The target is an AraC effector-binding domain-containing protein from Thalassotalea marina.

Target sequence: MPIEQEKFTVSIINLPDIQVATLRHIGDPNNVMTTVGKFIEWRRQYHTPPSVSDTYNLLYADPDDVEPQDYQFDICAQTDQPIENQDYGVFTQKIAGGRYAMLKFTGPDSQLSYPLSYLYGTWLEQQGHELRDAPCVIKRIKMFPDVPHHLTEIEILLPIN

Starting minibinder: MSEEERKFYKEKFEELIEYIKELKKNGELNHTVLLEIVTSADSLMYYLDPDEYEEVQEVIKKK

The two are predicted to dock like this:
């Protein structure tokens, strides 16, 4: 048997297309809160609270390993209807369905390097799966303030062929 | 929203502010952790007054 790595369980699942209302941040991470503020204002203006829509974050690269001009993420809220709002820059997109490697993680994002290192550095190599050209998806399952930060829970969803 | 619910969200707002300050103090507020802060603010600030929203924005945006 190969040397055992971190103790993370990874499941292969199939997802349908997931329609989401999206506000995208591109560029300097120090400006990310301006993007968030626009999304929060959009939610308040149109009465779309997080409690009734699943929250997703899309990551296009390692946030701590890219130049500021390449830093990008999407803040997403699941929706059954297309939502376009030119005043806030919110647009509708689909998280592509298909095969995903799914890893459930409990803990703050300051500890995300552990499950991500396992997934990218160990699991993919040992299993022989290839990544699709699509973002890493984080589904927020339990969030502050419903739970303390150390008990937040996510699904890391990595698109594979 | 009930008075109890409003008090709950106001208390959680203060908790988020303290969490951000603690992360900064410990050198743990990196670009990945910013996403947790963003998500926490997103899940919380829908229920708060605009004045409190602006305070969170200021704390989050401080250099």
């Amino acid at each position: 048997m190969p040397i055992e790595q971190e103790k993370f369980t990874v499941s292969i699942i199939n997802l349908p297309d997931i329609q989401v209302a999206t506000l995208r941040h591109i560029g300097d991470p120090n400006n990310v809160m301006t993007t968030v503020g626009k999304f929060i204002e959009w939610r308040r203006q149109y009465h779309t609270p997080p409690s009734v829509s699943d929250t997703y974050n899309l990551l296009y690269a390692d946030p701590d390993d890219v130049e500021p001009q390449d830093y990008q993420f999407d803040i997403c809220a699941q929706t059954d209807q297309p939502i376009e709002n030119q005043d806030y820059g919110v647009f509708t997109q689909k998280i592509a369905g298909g095969r995903y490697a799914m890893l459930k993680f409990t803990g703050p994002d300051s500890q995300l390097s552990y499950p991500l290192s396992y997934l990218y550095g160990t699991w993919l190599e040992q299993q022989g799966h290839e990544l699709r050209d699509a973002p890493c998806v984080i589904k927020r399952i339990k969030m502050f303030p419903d739970v303390p930060h150390h008990l937040t829970e996510i699904e890391i969803l990595l698109p594979i062929n | 929203m009930s008075e109890e619910e409003r008090k709950f969200y106001k208390e959680k707002f203060e908790e988020l502010i303290e969490y951000i300050k603690e992360l900064k103090k410990n050198g743990e507020l990196n670009h990945t952790v910013l996403l947790e802060i963003v998500t926490s603010a997103d899940s919380l600030m829908y229920y708060l007054d605009p004045d409190e929203y602006e305070e969170v924005q200021e704390v989050i945006k401080k250099k």

All structures and outcomes here are computed rather than measured, and real binding may differ.

## Round 1: positions 8 and 19

What happens when we mutate the binder's phenylalanine 8 to leucine and tyrosine 19 to phenylalanine?

Result: Predicted binding is reduced. In the binder's first helix, Phe19 still meets target His149, but Leu8 loses target Pro145. Aromatic rings stack well against proline, which may explain the cost. The starting design remains the incumbent, our best so far.

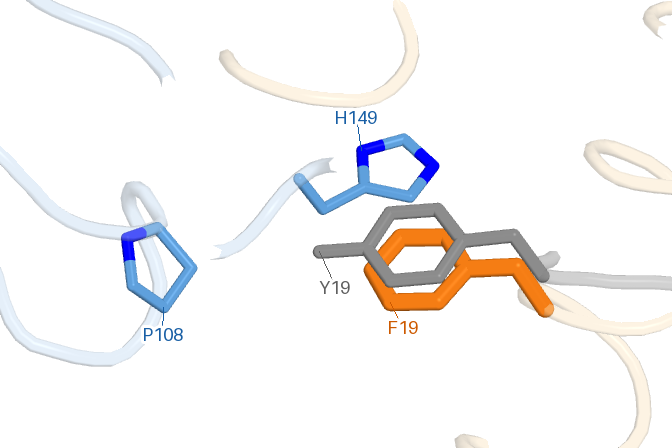
Tyrosine 19 to phenylalanine near Pro108 and His149, with the old side chain gray, the new orange and target residues blue. Dashes in these pictures mark polar contacts in a single prediction; the description keeps to bonds found in a majority of the models.

## Round 2: positions 19 and 61

How about tyrosine 19 to serine, with lysine 61 to leucine?

Result: This is a much poorer predicted binder. Little Ser19 no longer reaches target His149, while Leu61, in the third helix, gains contact with target Asn30. Binder His31 also loses hydrogen bonds to target Pro63 and Asp64. These changes do not single out a cause.

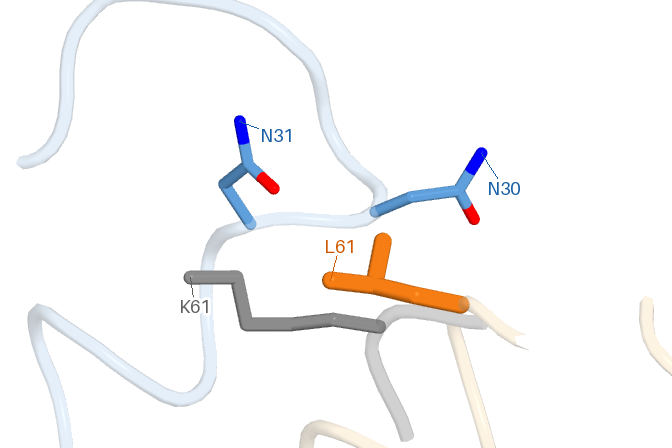
Lysine 61 to leucine near target Asn30 and Asn31, with the old binder laid onto the new pose.

## Round 3: positions 36 and 38

In the second helix, what follows from glutamate 36 to phenylalanine and valine 38 to serine?

Result: Predicted binding is essentially unchanged, so the incumbent stays. Glu36 made hydrogen bonds but sat near the like-charged target Asp109; Phe36 reaches the target's hydrophobic Leu59, Leu112 and Ile138. Ser38 trades valine's contacts with target Val32, Val36, Phe73 and Ile75 for Met33. A gain and a loss may be cancelling.

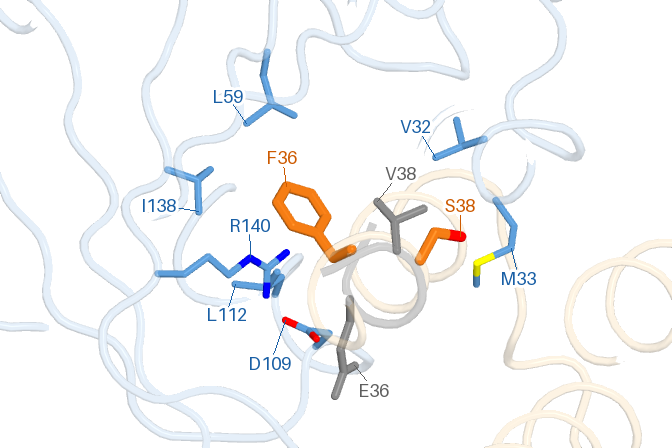
Glutamate 36 to phenylalanine and valine 38 to serine, with target Val32, Met33, Leu59, Leu112 and Ile138.

## Round 4: positions 35 and 36

What if glutamate 36 to phenylalanine comes with leucine 35 to phenylalanine?

Result: Predicted binding is about the same, and neither mutation is kept. Phe36 finds the same hydrophobic patch. Phe35 leaves the target's Asn57 and Leu59 for His25, Pro29, Val32 and Tyr71, while binder Leu34 loses target Pro29. Perhaps neighbouring rings are awkward to accommodate together.

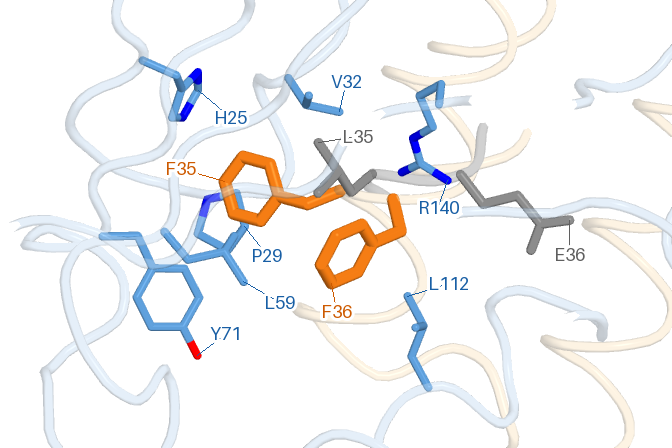
Leucine 35 and glutamate 36 to phenylalanine, with target His25, Pro29, Leu59, Tyr71 and Leu112.

## Round 5: positions 36 and 40

And glutamate 36 to phenylalanine with serine 40 to glycine?

Result: Predicted binding is greatly improved, and this becomes the incumbent. Phe36 again replaces an acid beside target Asp109 with a ring against Leu59, Leu112 and Ile138, and its backbone hydrogen-bonds to target Arg140. Ser40 rested on target Phe144; Gly40 only grazes that region. Binder Tyr19 and Leu23 now engage target Ser110.

Removing a side chain may let the helix settle closer, but since Phe36 gave no net gain with its earlier partners, the credit belongs to the pair.

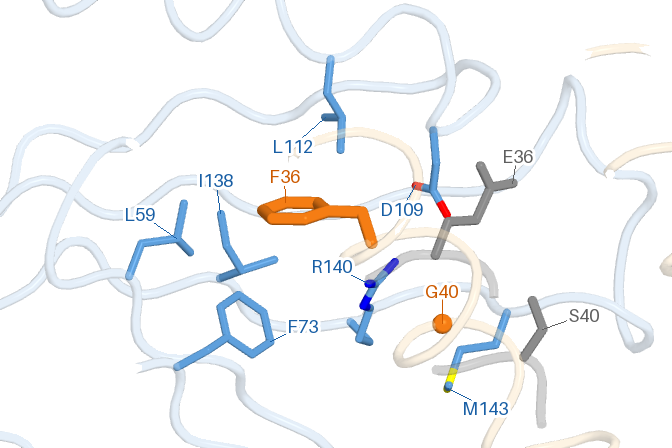
Glutamate 36 to phenylalanine and serine 40 to glycine, with target Leu59, Asp109, Leu112, Ile138 and Arg140.

## Round 6: positions 15 and 19

Where do glutamate 15 to tryptophan and tyrosine 19 to leucine take us?

Result: Predicted binding is reduced. Trp15 keeps target Phe144 and adds His149. Leu19 also touches His149 but cannot make tyrosine's hydrogen bond to target Ser110. Either mutation could be responsible; extra contact from a big ring is no guarantee of benefit.

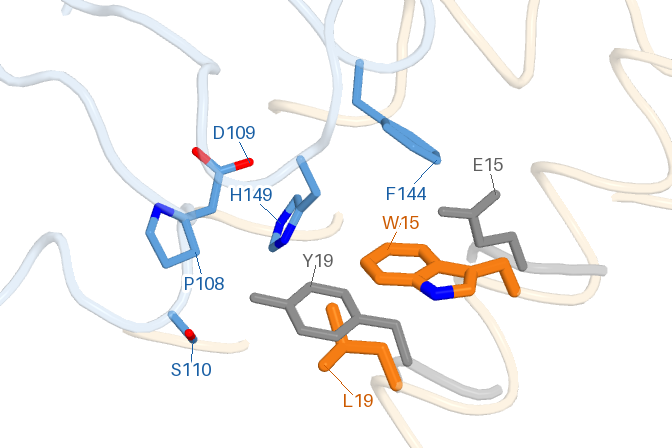
Glutamate 15 to tryptophan and tyrosine 19 to leucine, with target Ser110, Phe144 and His149.

## Round 7: positions 12 and 44

What do you expect from lysine 12 to glutamate and leucine 44 to methionine?

Result: Predicted binding is sharply reduced. Both positions touch target Phe144 and Pro145 before and after, so contacts do not explain it. Possibly the new negative charge sits poorly near target Asp146, or flexible methionine fits less snugly than leucine.

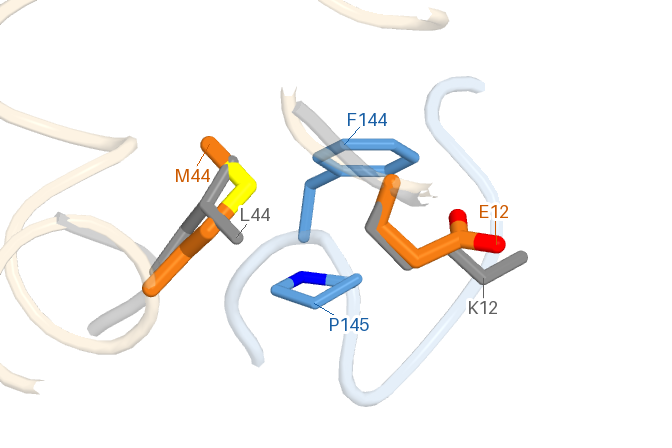
Lysine 12 to glutamate and leucine 44 to methionine, with target Phe144 and Pro145.

## Round 8: positions 8 and 45

How does the binder take phenylalanine 8 to tyrosine and methionine 45 to glutamine?

Result: It becomes a far poorer predicted binder. Tyr8 only brushes target Pro145. Met45 lay against target Met33 and Ile40; Gln45 loses Met33, though its backbone bonds to target Arg44. Both mutations add polarity against nonpolar surface, a plausible cost.

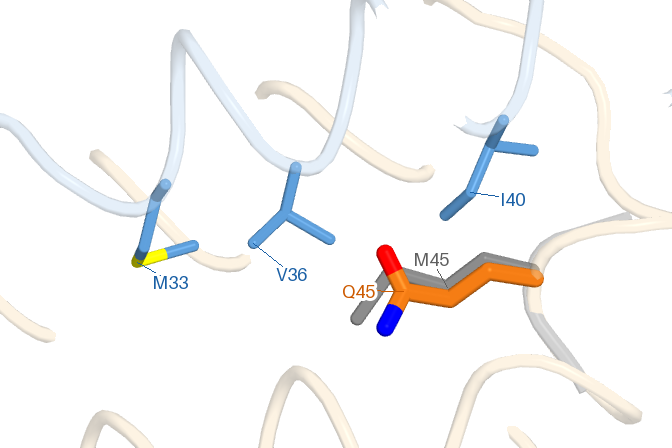
Methionine 45 to glutamine, with target Met33, Val36 and Ile40.

## Round 9: positions 34 and 46

What comes of leucine 34 to phenylalanine and tyrosine 46 to tryptophan?

Result: Predicted binding is greatly reduced. Phe34 moves from target Asn30 to Val32, and Trp46 adds target Thr48 and Pro50 to tyrosine's contacts. Meanwhile binder Phe36 loses target Ile138, and binder Val38 loses target Val32 and Val36. The added bulk may unseat the helix.

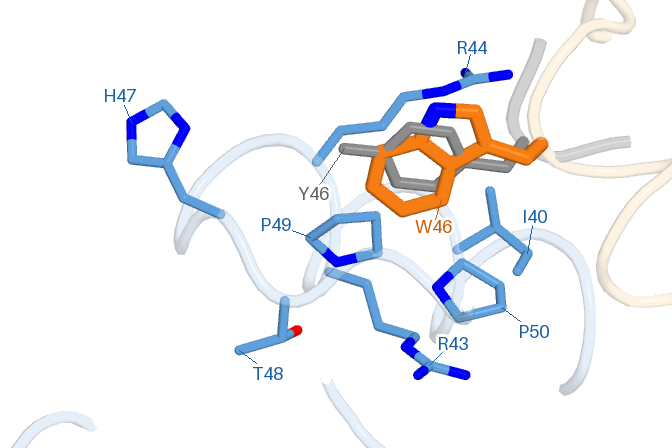
Tyrosine 46 to tryptophan, with target Arg43, Arg44, Thr48, Pro49 and Pro50.

## Round 10: positions 9 and 38

Next, what about tyrosine 9 to asparagine and valine 38 to tyrosine?

Result: The design is a much poorer predicted binder. Asn9 gives up the ring's contact with target Pro145. Tyr38 keeps target Val32 and Met33 but loses Val36, suggesting that it cannot sit where compact valine does.

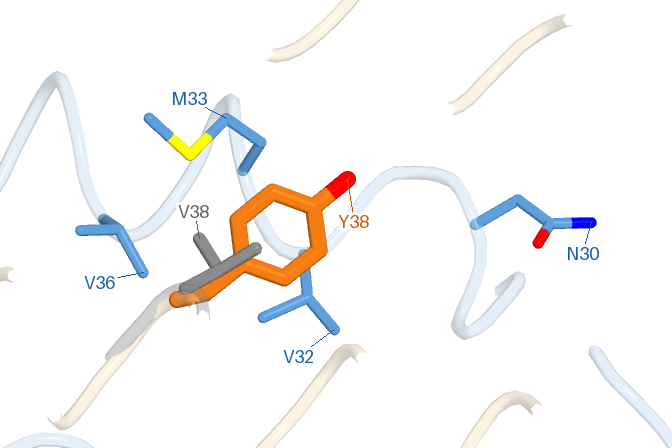
Valine 38 to tyrosine, with target Asn30, Val32, Met33 and Val36.

## Round 11: positions 40 and 44

What is the effect of glycine 40 to glutamine with leucine 44 to valine?

Result: Predicted binding is reduced. Where glycine made little contact, Gln40 hydrogen-bonds to target Asp109 and the Phe144 backbone. Val44 keeps leucine's partners, but binder Ser43 loses target Met143. The new bonds may not repay the cost of burying glutamine, or valine may suit the helix less well.

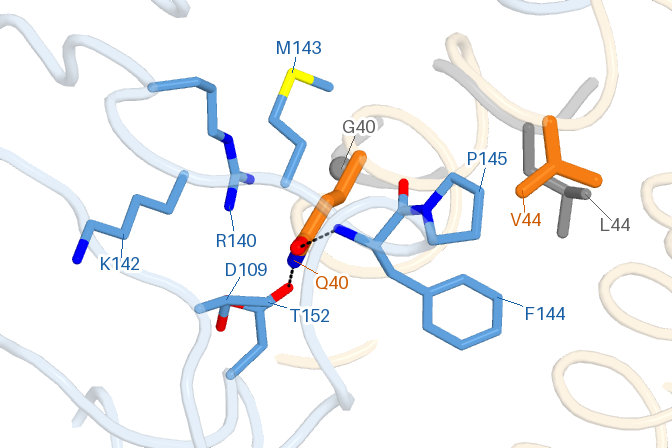
Glycine 40 to glutamine and leucine 44 to valine, with target Asp109, Arg140, Met143 and Phe144.

## Round 12: positions 23 and 44

And if we try leucine 23 to phenylalanine and leucine 44 to glutamine?

Result: Predicted binding is strongly reduced. Phe23 still touches target Ser110, although binder Tyr19 loses its hydrogen bond there. Gln44 stays against target Phe144 and Pro145, nonpolar partners that probably suit an amide poorly.

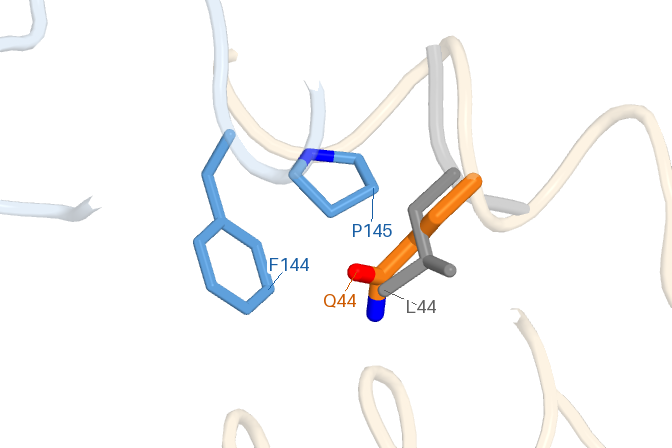
Leucine 44 to glutamine, with target Phe144 and Pro145.

## Round 13: positions 36 and 38

How do phenylalanine 36 to tyrosine and valine 38 to alanine fare?

Result: They give a poorer predicted binder. Tyr36 exchanges target Ile138 for Leu116, bringing a hydroxyl into hydrophobic surroundings. Ala38 retains only target Met33, losing Val32 and Val36. Either change could weaken the nonpolar fit.

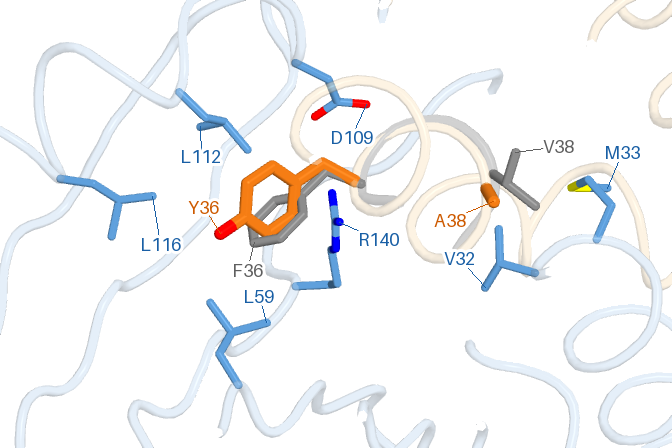
Phenylalanine 36 to tyrosine and valine 38 to alanine, with target Val32, Met33, Leu112 and Leu116.

## Round 14: positions 48 and 57

What happens with leucine 48 to alanine and glutamine 57 to histidine?

Result: Predicted binding is reduced. Ala48, in a loop, preserves the backbone hydrogen bond to target Arg44. His57, in the third helix, keeps target Met33 but loses glutamine's hydrogen bonds to Asn31 and the Asn30 backbone, the more visible cost.

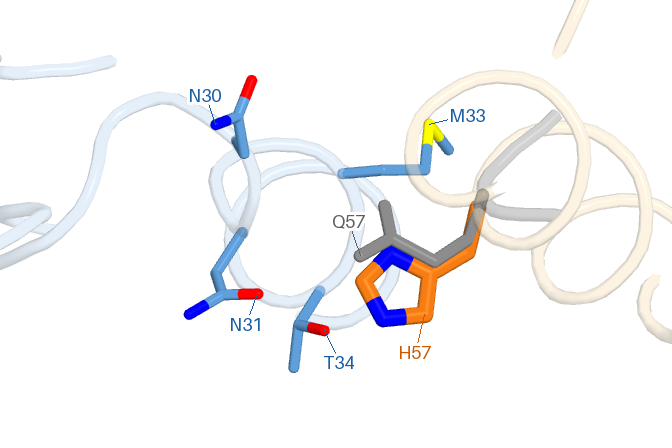
Glutamine 57 to histidine, with target Asn30, Asn31 and Met33.

## Round 15: positions 23 and 61

How about leucine 23 to phenylalanine, now with lysine 61 to arginine?

Result: This is a poorer predicted binder. Phe23 keeps leucine's contact with target Ser110, while Arg61 drops lysine's hydrogen bond to target Asn31. Binder Leu35 also loses target Pro29 and Tyr71. Phe23 has now appeared in two setbacks, though never alone.

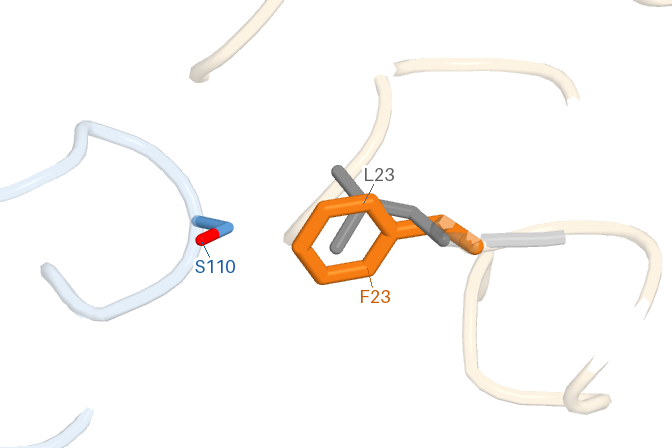
Leucine 23 to phenylalanine, with target Ser110.

## Round 16: positions 42 and 61

What do aspartate 42 to glutamate and lysine 61 to leucine do?

Result: Predicted binding is improved, giving a new incumbent. Glu42 keeps the salt bridge to target Arg43 but leaves Pro50, and binder Thr39 gains close contact with target Asn57. Leu61 loses the hydrogen bond to target Asn31 and hardly touches the target.

Glutamate's longer reach and greater preference for helices may help. Leu61 also appeared in the large setback of round 2, with a different partner and background, so its contribution is uncertain.

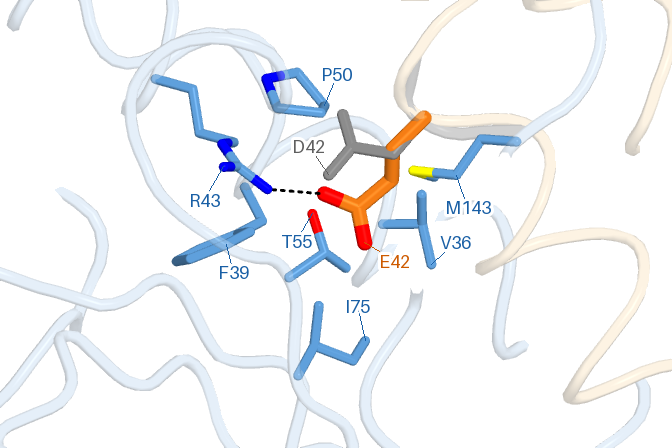
Aspartate 42 to glutamate, with target Phe39, Arg43 and Pro50.

## Round 17: positions 15 and 19

What follows from glutamate 15 to threonine and tyrosine 19 to asparagine?

Result: Predicted binding is roughly unchanged, and the incumbent stands. Thr15 still meets target Phe144. Asn19 loses the hydrogen bond to target Ser110 and only skims His149. Tyrosine's contacts thus seem dispensable here, which cautions against blaming earlier setbacks on their loss alone.

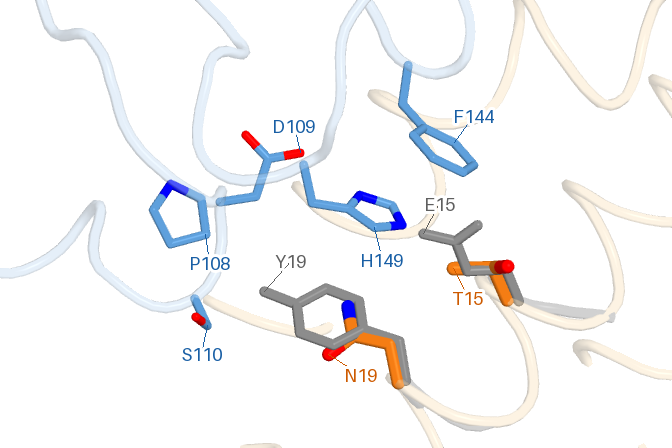
Glutamate 15 to threonine and tyrosine 19 to asparagine, with target Ser110, Phe144 and His149.

## Round 18: positions 38 and 39

What about valine 38 to serine with threonine 39 to alanine?

Result: Predicted binding is reduced. Ser38 loses target Val36. Thr39 hydrogen-bonded to target Asn57 and Arg140 while lying against Phe73 and Ile75; Ala39 keeps only Phe73. Threonine's hydroxyl and methyl seem well matched to this mixed surface.

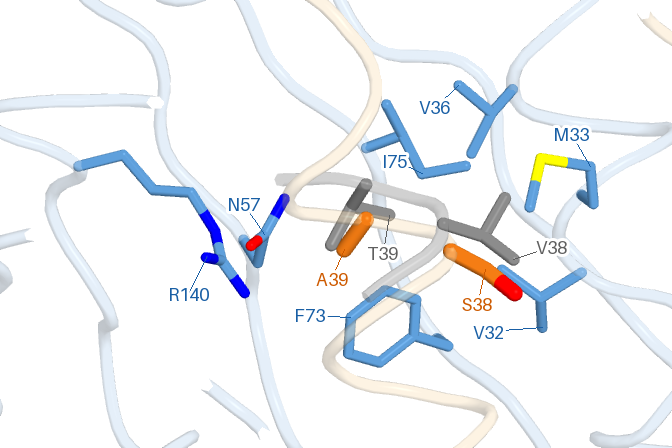
Valine 38 to serine and threonine 39 to alanine, with target Val36, Asn57, Phe73, Ile75 and Arg140.

## Round 19: positions 44 and 60

How does the binder respond to leucine 44 to methionine and isoleucine 60 to valine?

Result: It becomes a poorer predicted binder. Met44 keeps target Phe144 and Pro145, and Val60 meets target Asn30 more firmly than isoleucine did, so contacts offer no explanation. Every design replacing Leu44 has fallen behind, hinting that its shape matters.

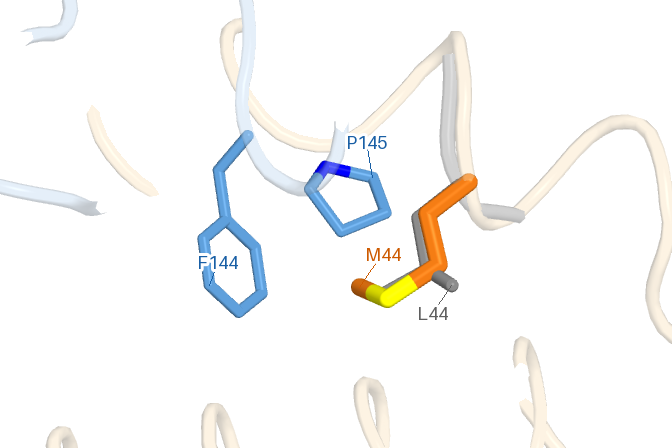
Leucine 44 to methionine, with target Phe144 and Pro145.

## What the target wants

The best design comes from round 16 and is a far better predicted binder than the start. It carries glutamate 36 to phenylalanine, serine 40 to glycine, aspartate 42 to glutamate and lysine 61 to leucine.

Final sequence: MSEEERKFYKEKFEELIEYIKELKKNGELNHTVLLFIVTGAESLMYYLDPDEYEEVQEVILKK

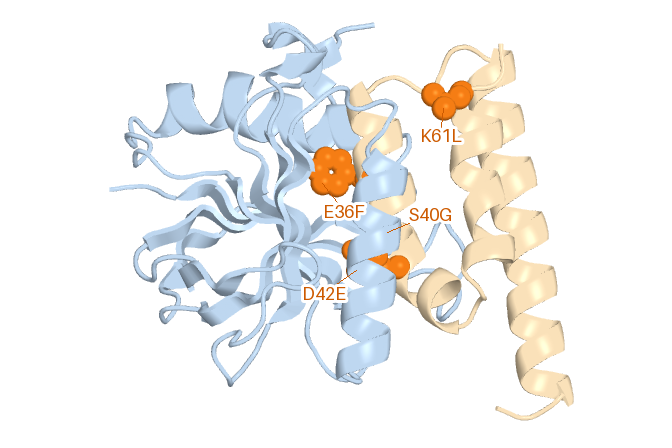
The final complex, with the target pale blue, the binder pale orange and side chains that differ from the start as orange spheres.

The predictions favor an interface built on the binder's second helix. Phe36 lies against target Phe73, Leu112 and Ile138, paired with tiny Gly40. Medium-sized nonpolar residues suit positions 35, 38 and 45, facing the target around Val32, Met33 and Ile40. Thr39 supplies hydrogen bonds to target Asn57 and Arg140, and Glu42 an acid for target Arg43.

Around target Phe144 and Pro145, they favor keeping the binder's Leu44, Lys12 and the rings of Phe8 and Tyr9. In the third helix, Gln57 offers an amide for target Asn30 and Asn31. Positions 15 and 19 tolerate some smaller polar residues.

The predictions argue against an acid at 36, larger rings at 23, 34, 38 or 46, and polar replacements at 38, 44 or 45. Because mutations always came in pairs, each of these preferences is an inference.